Mutating a minibinder against a DUF3303 domain-containing protein

The target is a DUF3303 domain-containing protein from unclassified Nitrospinota.

Target sequence: MLFYAEFEMLPGIQYETVNSKILSWEREMESKPSNFKILGKYGFYGARKGFFLIETDDTDSFYACIKHFRDVYLWNLKPIHPLTDFIKIKRGKHQ

Starting binder sequence: MSEEDKKILKKLKKAMEIQDKLIEKVEKEYKGKDPLEPLFVSIFVRPSGEIVLRHPKNPSLAFLIEDEDDEDKFIDKVIN

The predicted pose of the binder on its target:
Amino acid sequence: MLFYAEFEMLPGIQYETVNSKILSWEREMESKPSNFKILGKYGFYGARKGFFLIETDDTDSFYACIKHFRDVYLWNLKPIHPLTDFIKIKRGKHQ
Amino acid sequence: MSEEDKKILKKLKKAMEIQDKLIEKVEKEYKGKDPLEPLFVSIFVRPSGEIVLRHPKNPSLAFLIEDEDDEDKFIDKVIN
Repeated sequence: MLFYAEFEMLPGIQYETVNSKILSWEREMESKPSNFKILGKYGFYGARKGFFLIETDDTDSFYACIKHFRDVYLWNLKPIHPLTDFIKIKRGKHQ
Repeated sequence: MSEEDKKILKKLKKAMEIQDKLIEKVEKEYKGKDPLEPLFVSIFVRPSGEIVLRHPKNPSLAFLIEDEDDEDKFIDKVIN
């Protein structure tokens, strides 16, 4: 399943701290075989917000990601579908 | 894994299951009628580890996930 995993930086969190967390996450993911894929990581200009575009059916891996950023982000997890498939409403399985 | 982590993970699994069931109901009930009105919940994960499901059309309606919550009752609330 695809997720628009939106986040907002917690008050007082510095951008350097967020960058360090992203780099350490990327190092952690280099060593994992995974059905958890971060397709992209994006920030909004002019805001302390962004999103990860995530493809996964593995909630344990999803929680590991959320936990890694727990001290810097508030998360809002939104399931999404490709626009080319909207009339068929495709989805993955969580379990 | 810590006991706190196990509790948060269990609540997140419940939240994801509710989301999946809502998607399945929409697919069954909107067969060829209105594919643009899916009924989803947003899953908020707070730094505290609290997991909150928010109603897709009324952001003032928010439901804290508890271990004993009945998924079918929650789904009925969201659909109505």

All structures and effects here are computed, with each outcome drawn from comparing predicted interfaces rather than from measurement.

1. In the binder's first helix, Glu4 forms a salt bridge with target Arg70, Asp5 with target Lys67 and Lys13 with target Asp60. Asp5 also hydrogen-bonds to target Tyr63. Is p.Glu4Asn + p.Asp5His + p.Lys13Asp an improvement or a regression over the parent sequence, the best design so far? Prediction: a large regression. No reliable complex emerges, probably because the salt bridges are removed and Asp13 would repel target Asp60. The parent stays, as it does whenever a variant fails to beat it.

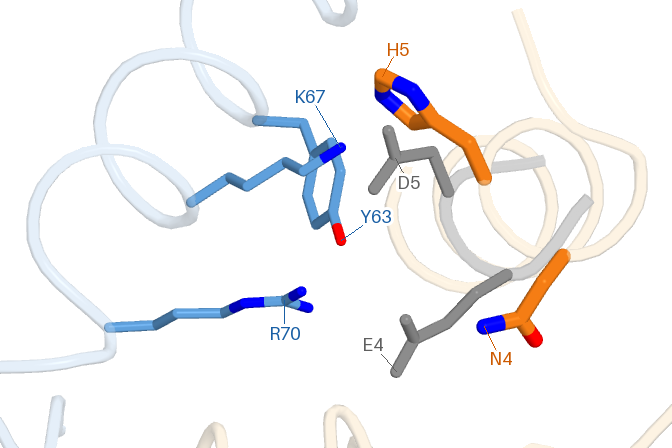
Mutations p.Glu4Asn + p.Asp5His near target Tyr63, Lys67 and Arg70, with old side chains gray, new ones orange and target residues blue. Each close-up shows one of several predicted models, with close polar atoms joined by dashes; the description keeps to bonds found in a majority of the models.

2. The binder's helical Met16 rests on target Phe3 and Phe62, while Ser42, in its first strand, grazes target Asn76, Leu77 and Lys78. Does p.Met16Leu + p.Ser42Gly bind more tightly or more loosely than the parent? Prediction: neither; it binds about as well. Leu16 keeps target Phe3 and trades Phe62 for Thr59, and Gly42 remains marginal. Another hydrophobic side chain of similar size apparently serves at position 16.

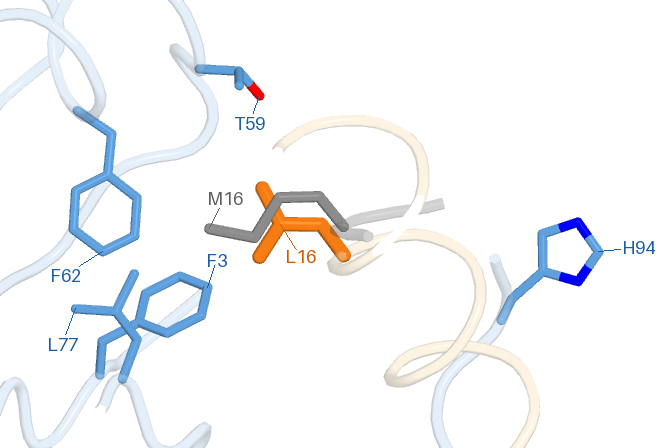
Mutation p.Met16Leu near target Phe3, Thr59, Phe62 and Leu77.

3. Along the binder helix, Asp5 engages target Tyr63 and Lys67, Leu12 lies against target Thr59 and Tyr63, and Gln19 meets target Pro79. Is p.Asp5Glu + p.Leu12Val + p.Gln19Lys tolerated without loss of affinity? Prediction: no, much affinity is lost. The binder cannot be placed with confidence. Valine may be too short to fill the hydrophobic site, though the other mutations could contribute.

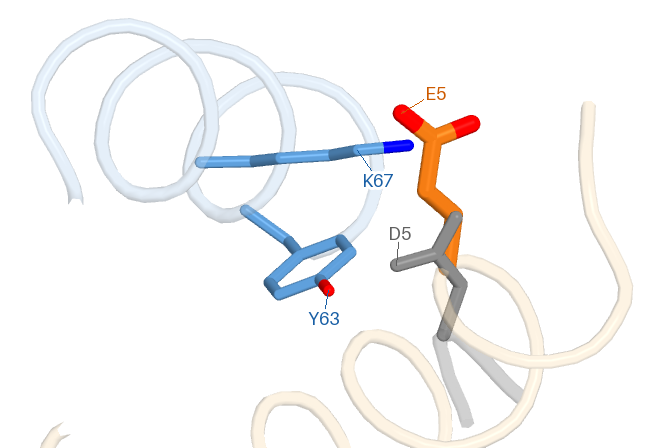
Mutation p.Asp5Glu near target Tyr63 and Lys67, with the variant laid onto the earlier design's pose.

4. Binder Lys13 touches target Thr59 and pairs with Asp60, and the strand residue Phe44 leans on target Asn76. Is p.Lys13Leu + p.Phe44Trp an improvement or a regression? Prediction: a regression. Trp44 adds contact with target Leu74 and a hydrogen bond to Asn76, and binder Pro35 reaches target Phe86. Leu13 keeps target Thr59 but cannot form the salt bridge, a loss that may outweigh those gains.

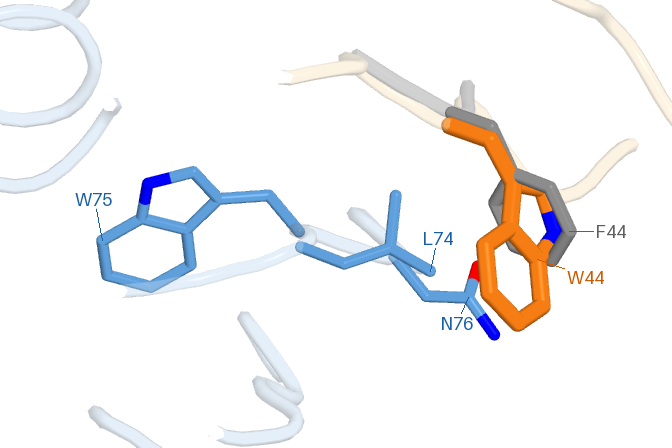
Mutation p.Phe44Trp near target Leu74, Trp75 and Asn76.

5. The binder's helical Leu22 has no lasting target contact, and Arg46 in the strand only brushes target Leu74. Does p.Leu22Ile + p.Arg46Lys bind more tightly or more loosely? Prediction: more tightly, and it becomes the parent sequence. Lys46 settles against target Leu74, binder Val45 gains target Leu77, and binder Pro35 gains target Phe86. The slimmer lysine may let the strand sit closer, although Ile22, still off the interface, could act indirectly.

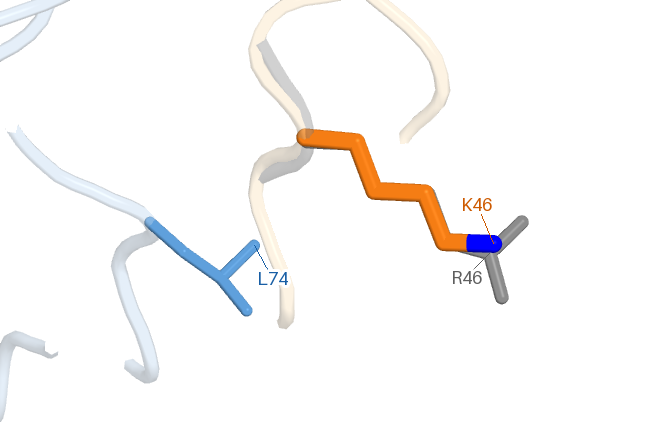
Mutation p.Arg46Lys beside target Leu74.

6. Binder Asp5 engages target Tyr63 and Lys67, Leu12 touches target Thr59 and Tyr63, and Ile43 meets target Leu77 through both backbone and side chain. Is p.Asp5Glu + p.Leu12Phe + p.Ile43Val tolerated without loss of affinity? Prediction: yes, and affinity even improves, so all three are carried forward. Phe12 extends to target Phe62, Ile66 and Leu77, while Val43 preserves the strand pairing. Glu5 keeps its hydrogen bond and takes over the salt bridge to target Arg70 from binder Glu4. Better filling of the hydrophobic site between the target's helix and strand is a likely cause, though Phe12 is not tested alone.

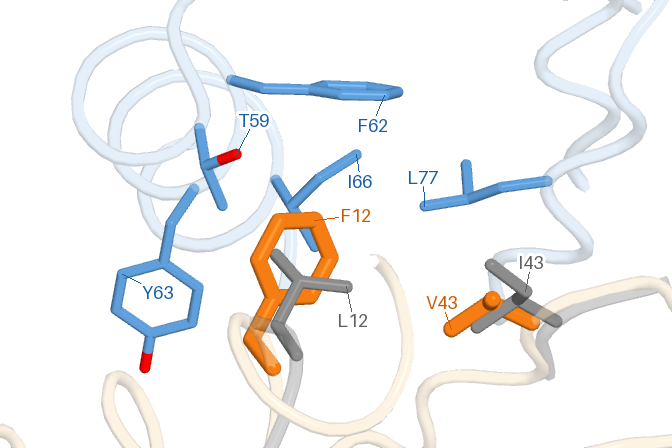
Mutations p.Leu12Phe + p.Ile43Val near target Thr59, Phe62, Tyr63, Ile66 and Leu77.

7. On the binder helix, Ile8 lies against target Tyr63 and Gln19 against target Pro79. Is p.Ile8Ser + p.Gln19Met an improvement or a regression? Prediction: a regression. Ser8 hydrogen-bonds to target Tyr63 and Met19 adds target Phe3, but binder Glu5 gives up its bonds to target Tyr63 and Arg70 for a salt bridge with Lys67. Serine probably covers the tyrosine ring less well than isoleucine.

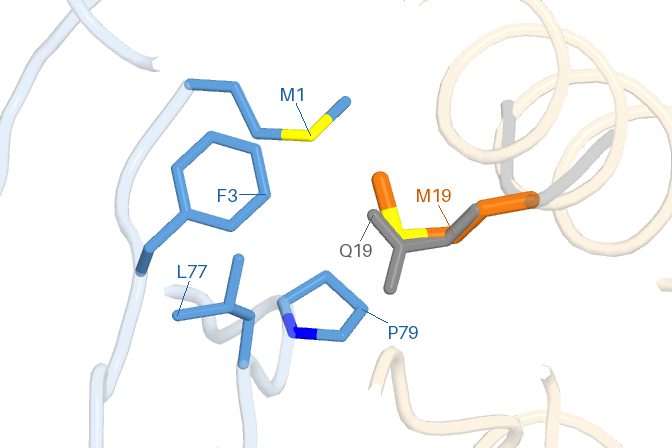
Mutation p.Gln19Met near target Met1, Phe3, Leu77 and Pro79.

8. Binder Phe12 sits among target Thr59, Phe62, Tyr63, Ile66 and Leu77, and Lys46 rests on target Leu74. Does p.Phe12Ile + p.Lys46Phe bind more tightly or more loosely? Prediction: far more loosely. There is no trustworthy pose to inspect. Isoleucine likely lacks the reach of the aromatic ring, but the effect of Phe46 cannot be separated.

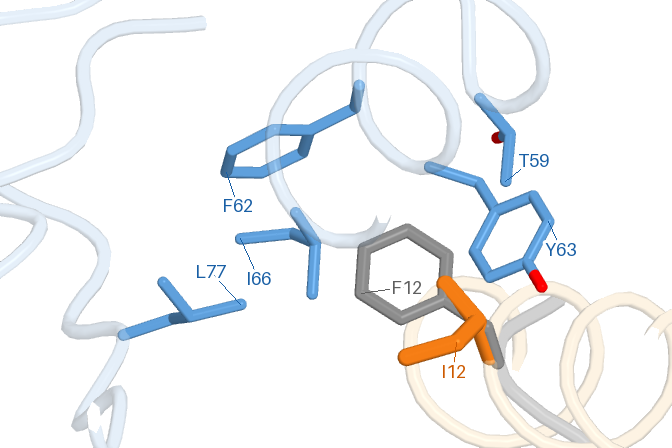
Mutation p.Phe12Ile near target Thr59, Phe62, Tyr63, Ile66 and Leu77.

9. In the binder's loops, Leu36 skims target Phe86, while Pro47 touches target Leu10 and makes a backbone hydrogen bond to Arg70. Is p.Leu36Val + p.Pro47Asp tolerated without loss of affinity? Prediction: yes, with affinity about unchanged, so the parent stays. Val36 loses touch with the target. Asp47 keeps proline's contacts and adds target Leu74, which binder Lys46 releases. Since the hydrogen bond uses the backbone, it need not depend on proline.

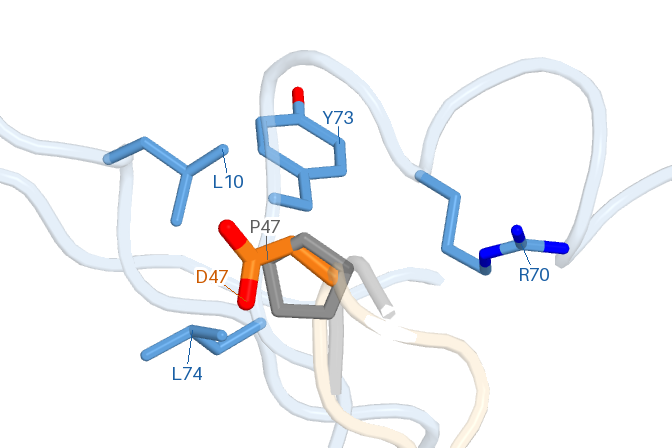
Mutation p.Pro47Asp near target Leu10, Arg70, Tyr73 and Leu74.

10. Binder Val45 pairs its backbone with target Trp75 and nestles against Ile66 and Arg70, while Lys46 lies on target Leu74. Is p.Val45Trp + p.Lys46Val an improvement or a regression? Prediction: a large regression. Trp45 keeps the pairing and reaches target Tyr63, but binder Glu5 shifts from target Tyr63 and Arg70 toward Lys67, and Val46 hardly meets target Leu74. The indole may be too bulky for a space that valine fits.

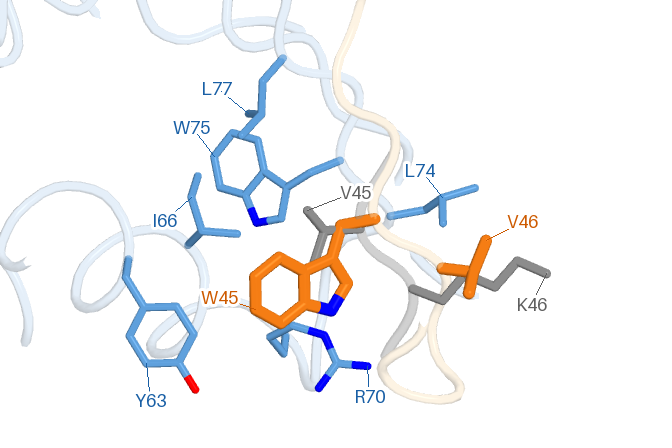
Mutations p.Val45Trp + p.Lys46Val near target Tyr63, Ile66, Arg70, Leu74 and Trp75.

11. Binder Phe12 occupies the site around target Phe62, Tyr63 and Ile66, and loop residue Leu36 grazes target Phe86. Does p.Phe12Val + p.Leu36Thr bind more tightly or more loosely? Prediction: much more loosely. No dependable binding mode is found. Position 36 gave up its contact harmlessly in trial 9, so suspicion falls on the small valine at position 12.

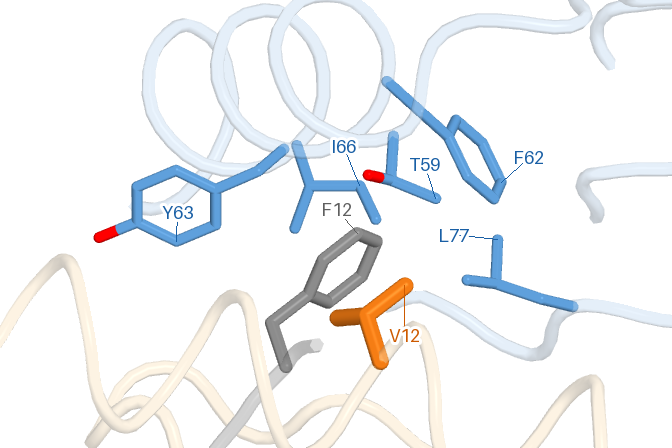
Mutation p.Phe12Val near target Thr59, Phe62, Tyr63, Ile66 and Leu77.

12. Binder Phe12 spans the site from target Thr59 to Leu77, Ser42 now hydrogen-bonds to target Asn76 and touches Lys78, and Pro47 meets target Leu10 and Arg70. Is p.Phe12Leu + p.Ser42Asn + p.Pro47Ser tolerated without loss of affinity? Prediction: no, affinity falls sharply. Leu12 retains only target Thr59 and Tyr63, Asn42 loses the hydrogen bond, and binder Glu5 again turns toward target Lys67. Ser47 keeps proline's contacts. The underfilled hydrophobic site is plausibly the main cost.

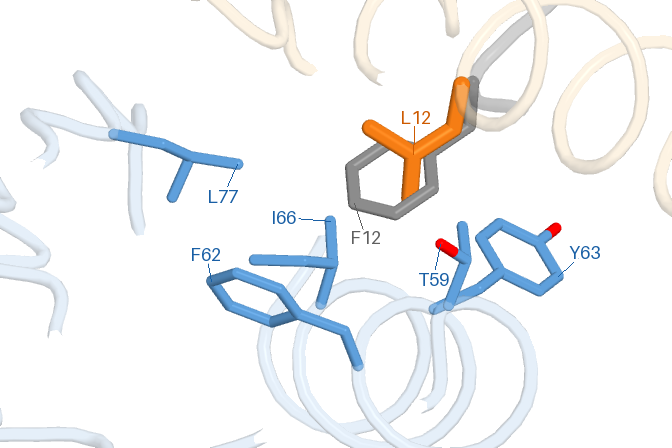
Mutation p.Phe12Leu near target Thr59, Phe62, Tyr63, Ile66 and Leu77.

13. Binder Glu5 bonds to target Tyr63 and Arg70. In the binder's loops, Phe40 covers target Pro79 and Ser48 brushes target Arg70. Is p.Glu5Asn + p.Phe40Thr + p.Ser48Thr an improvement or a regression? Prediction: a severe regression. The modelled complex is too uncertain to show contacts. Asparagine cannot form a salt bridge and threonine offers proline no ring to stack against, so either could be responsible.

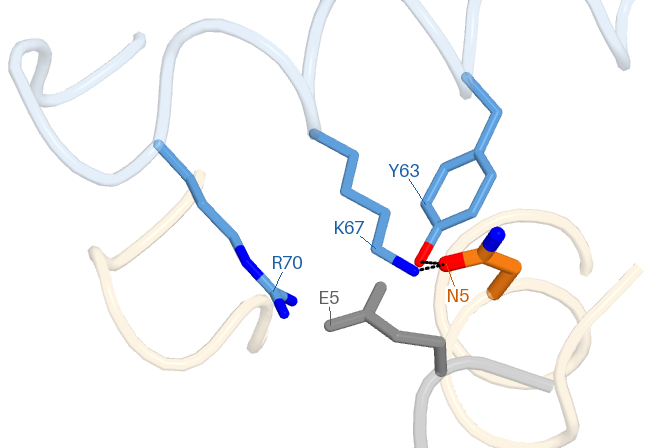
Mutation p.Glu5Asn near target Tyr63, Lys67 and Arg70.

14. In the binder strand, Phe44 lies over target Leu74 and Asn76, and Val45 meets target Ile66, Arg70 and the Trp75 backbone. Does p.Phe44Leu + p.Val45Gln bind more tightly or more loosely? Prediction: more loosely. Both positions keep their partners, but binder Pro47 loses its backbone hydrogen bond to target Arg70. A longer, polar glutamine may sit poorly against target Ile66 and nudge the following loop.

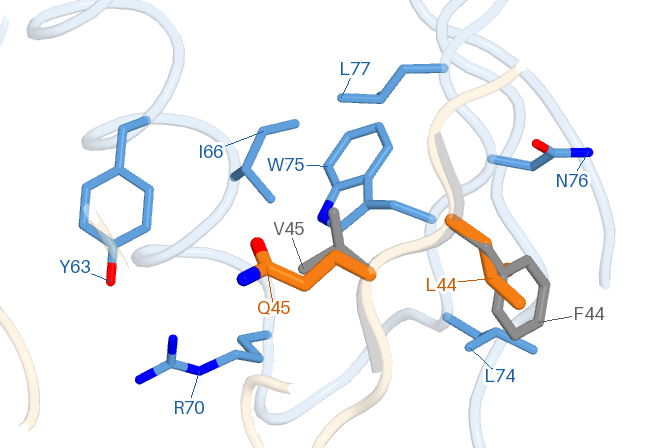
Mutations p.Phe44Leu + p.Val45Gln near target Ile66, Arg70, Leu74, Trp75 and Asn76.

15. Binder Leu9 touches target Tyr63, Met16 lies on target Phe3, Thr59 and Phe62, and Val43 pairs with target Leu77. Is p.Leu9Ile + p.Met16Lys + p.Val43Glu tolerated without loss of affinity? Prediction: no, the loss is large. No convincing complex forms. Lys16 and Glu43 would both bring charge onto a hydrophobic surface, where shedding their water is probably costly.

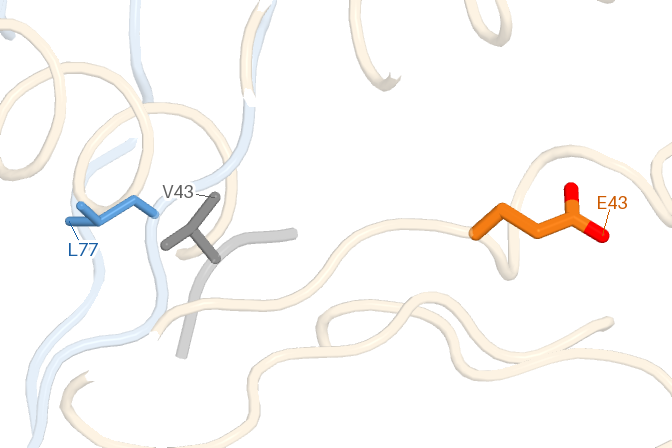
Mutation p.Val43Glu beside target Leu77, with the variant laid onto the earlier design's pose.

16. Binder Phe40 covers target Pro79, Val45 fits against target Ile66 and Arg70, and Pro47 meets target Leu10 and Arg70. Is p.Phe40Leu + p.Val45Trp + p.Pro47Ser an improvement or a regression? Prediction: a large regression. Leu40 leaves the target, and Ser47 loses both target Leu10 and the backbone hydrogen bond. As in trial 10, Trp45 reaches target Tyr63 while binder Glu5 loses its bonds to target Tyr63 and Arg70, again suggesting crowding.

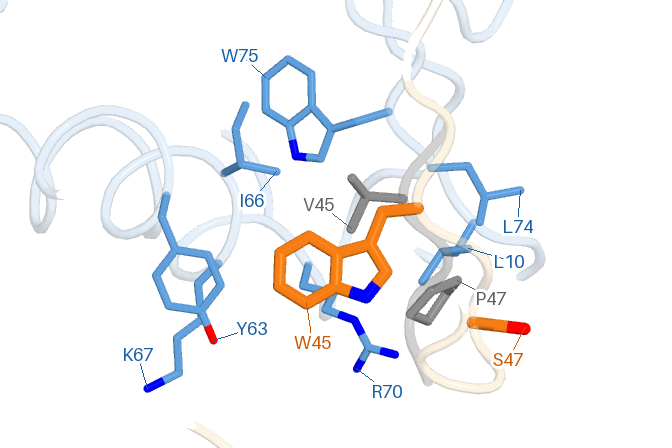
Mutations p.Val45Trp + p.Pro47Ser near target Leu10, Tyr63, Ile66, Arg70 and Trp75.

17. The binder's helical Lys25 makes no persistent target contact, and Phe44 lies over target Leu74 and Asn76. Does p.Lys25Leu + p.Phe44Ile bind more tightly or more loosely? Prediction: more tightly, and it becomes the parent sequence. Leu25 stays off the interface and Ile44 keeps only target Asn76, so the contacts do not explain the gain. Isoleucine favors strands and leucine favors helices, so either might steady the binder's fold.

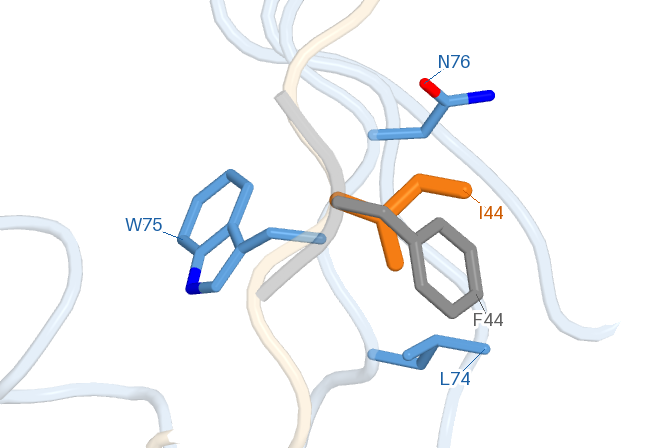
Mutation p.Phe44Ile near target Leu74, Trp75 and Asn76.

18. Binder Phe40 rests on target Pro79 and Lys46 on target Leu74. Is p.Phe40Tyr + p.Lys46His tolerated without loss of affinity? Prediction: yes, with affinity about unchanged, so the parent stays. Tyr40 keeps target Pro79 and adds Lys78, while His46 keeps target Leu74. Each replacement seems to preserve the packing that matters.

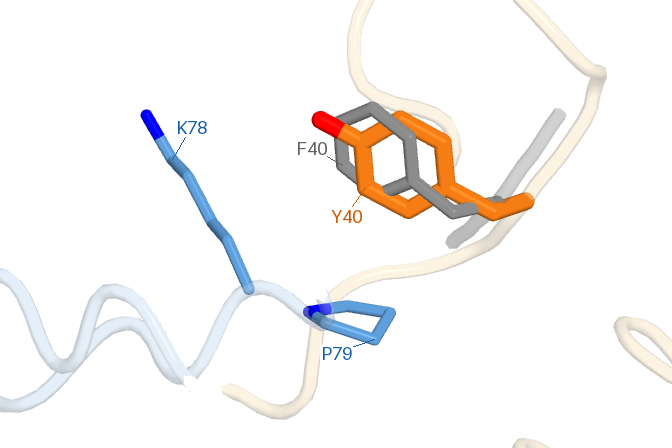
Mutation p.Phe40Tyr near target Lys78 and Pro79.

The best design overall comes from trial 17 and carries p.Asp5Glu + p.Leu12Phe + p.Leu22Ile + p.Lys25Leu + p.Ile43Val + p.Phe44Ile + p.Arg46Lys. It is predicted to bind far better than the starting binder, with a confidently modelled interface.

Final binder sequence: MSEEEKKILKKFKKAMEIQDKIIELVEKEYKGKDPLEPLFVSVIVKPSGEIVLRHPKNPSLAFLIEDEDDEDKFIDKVIN

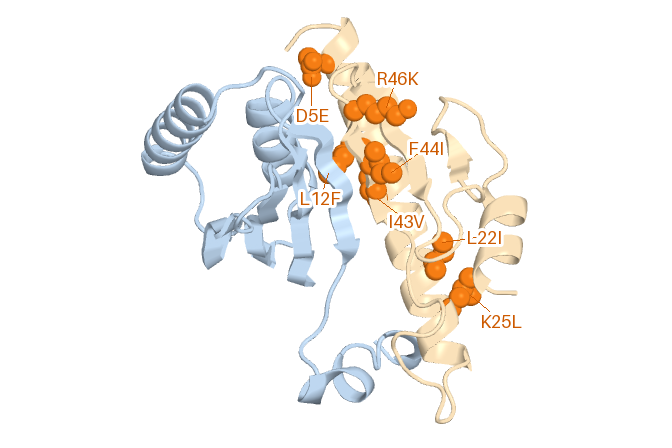
The whole final complex, with the target pale blue, the binder pale orange and side chains that differ from the start as orange spheres.

For this target, the predictions favor a binder with one helix over the hydrophobic patch around target Phe62, Tyr63 and Ile66, and a strand paired with target Trp75 and Leu77. On the helix they favor phenylalanine at position 12, hydrophobic residues at 8 and 9, and methionine or leucine at 16. Flanking these, they favor an acid at 5 for target Lys67 or Arg70 and lysine at 13 for target Asp60.

On the binder strand, the predictions favor compact, branched hydrophobic residues at 43, 44 and 45, and lysine or histidine at 46 against target Leu74. In the loops they favor an aromatic ring at 40 over target Pro79, and proline or aspartate at 47 with its backbone bonded to target Arg70. They disfavor smaller side chains at 12, charge at 16 or 43, tryptophan or glutamine at 45, and removal of the salt bridges. Because the mutations came in groups, each preference is an inference, and added contacts alone do not guarantee better predicted binding.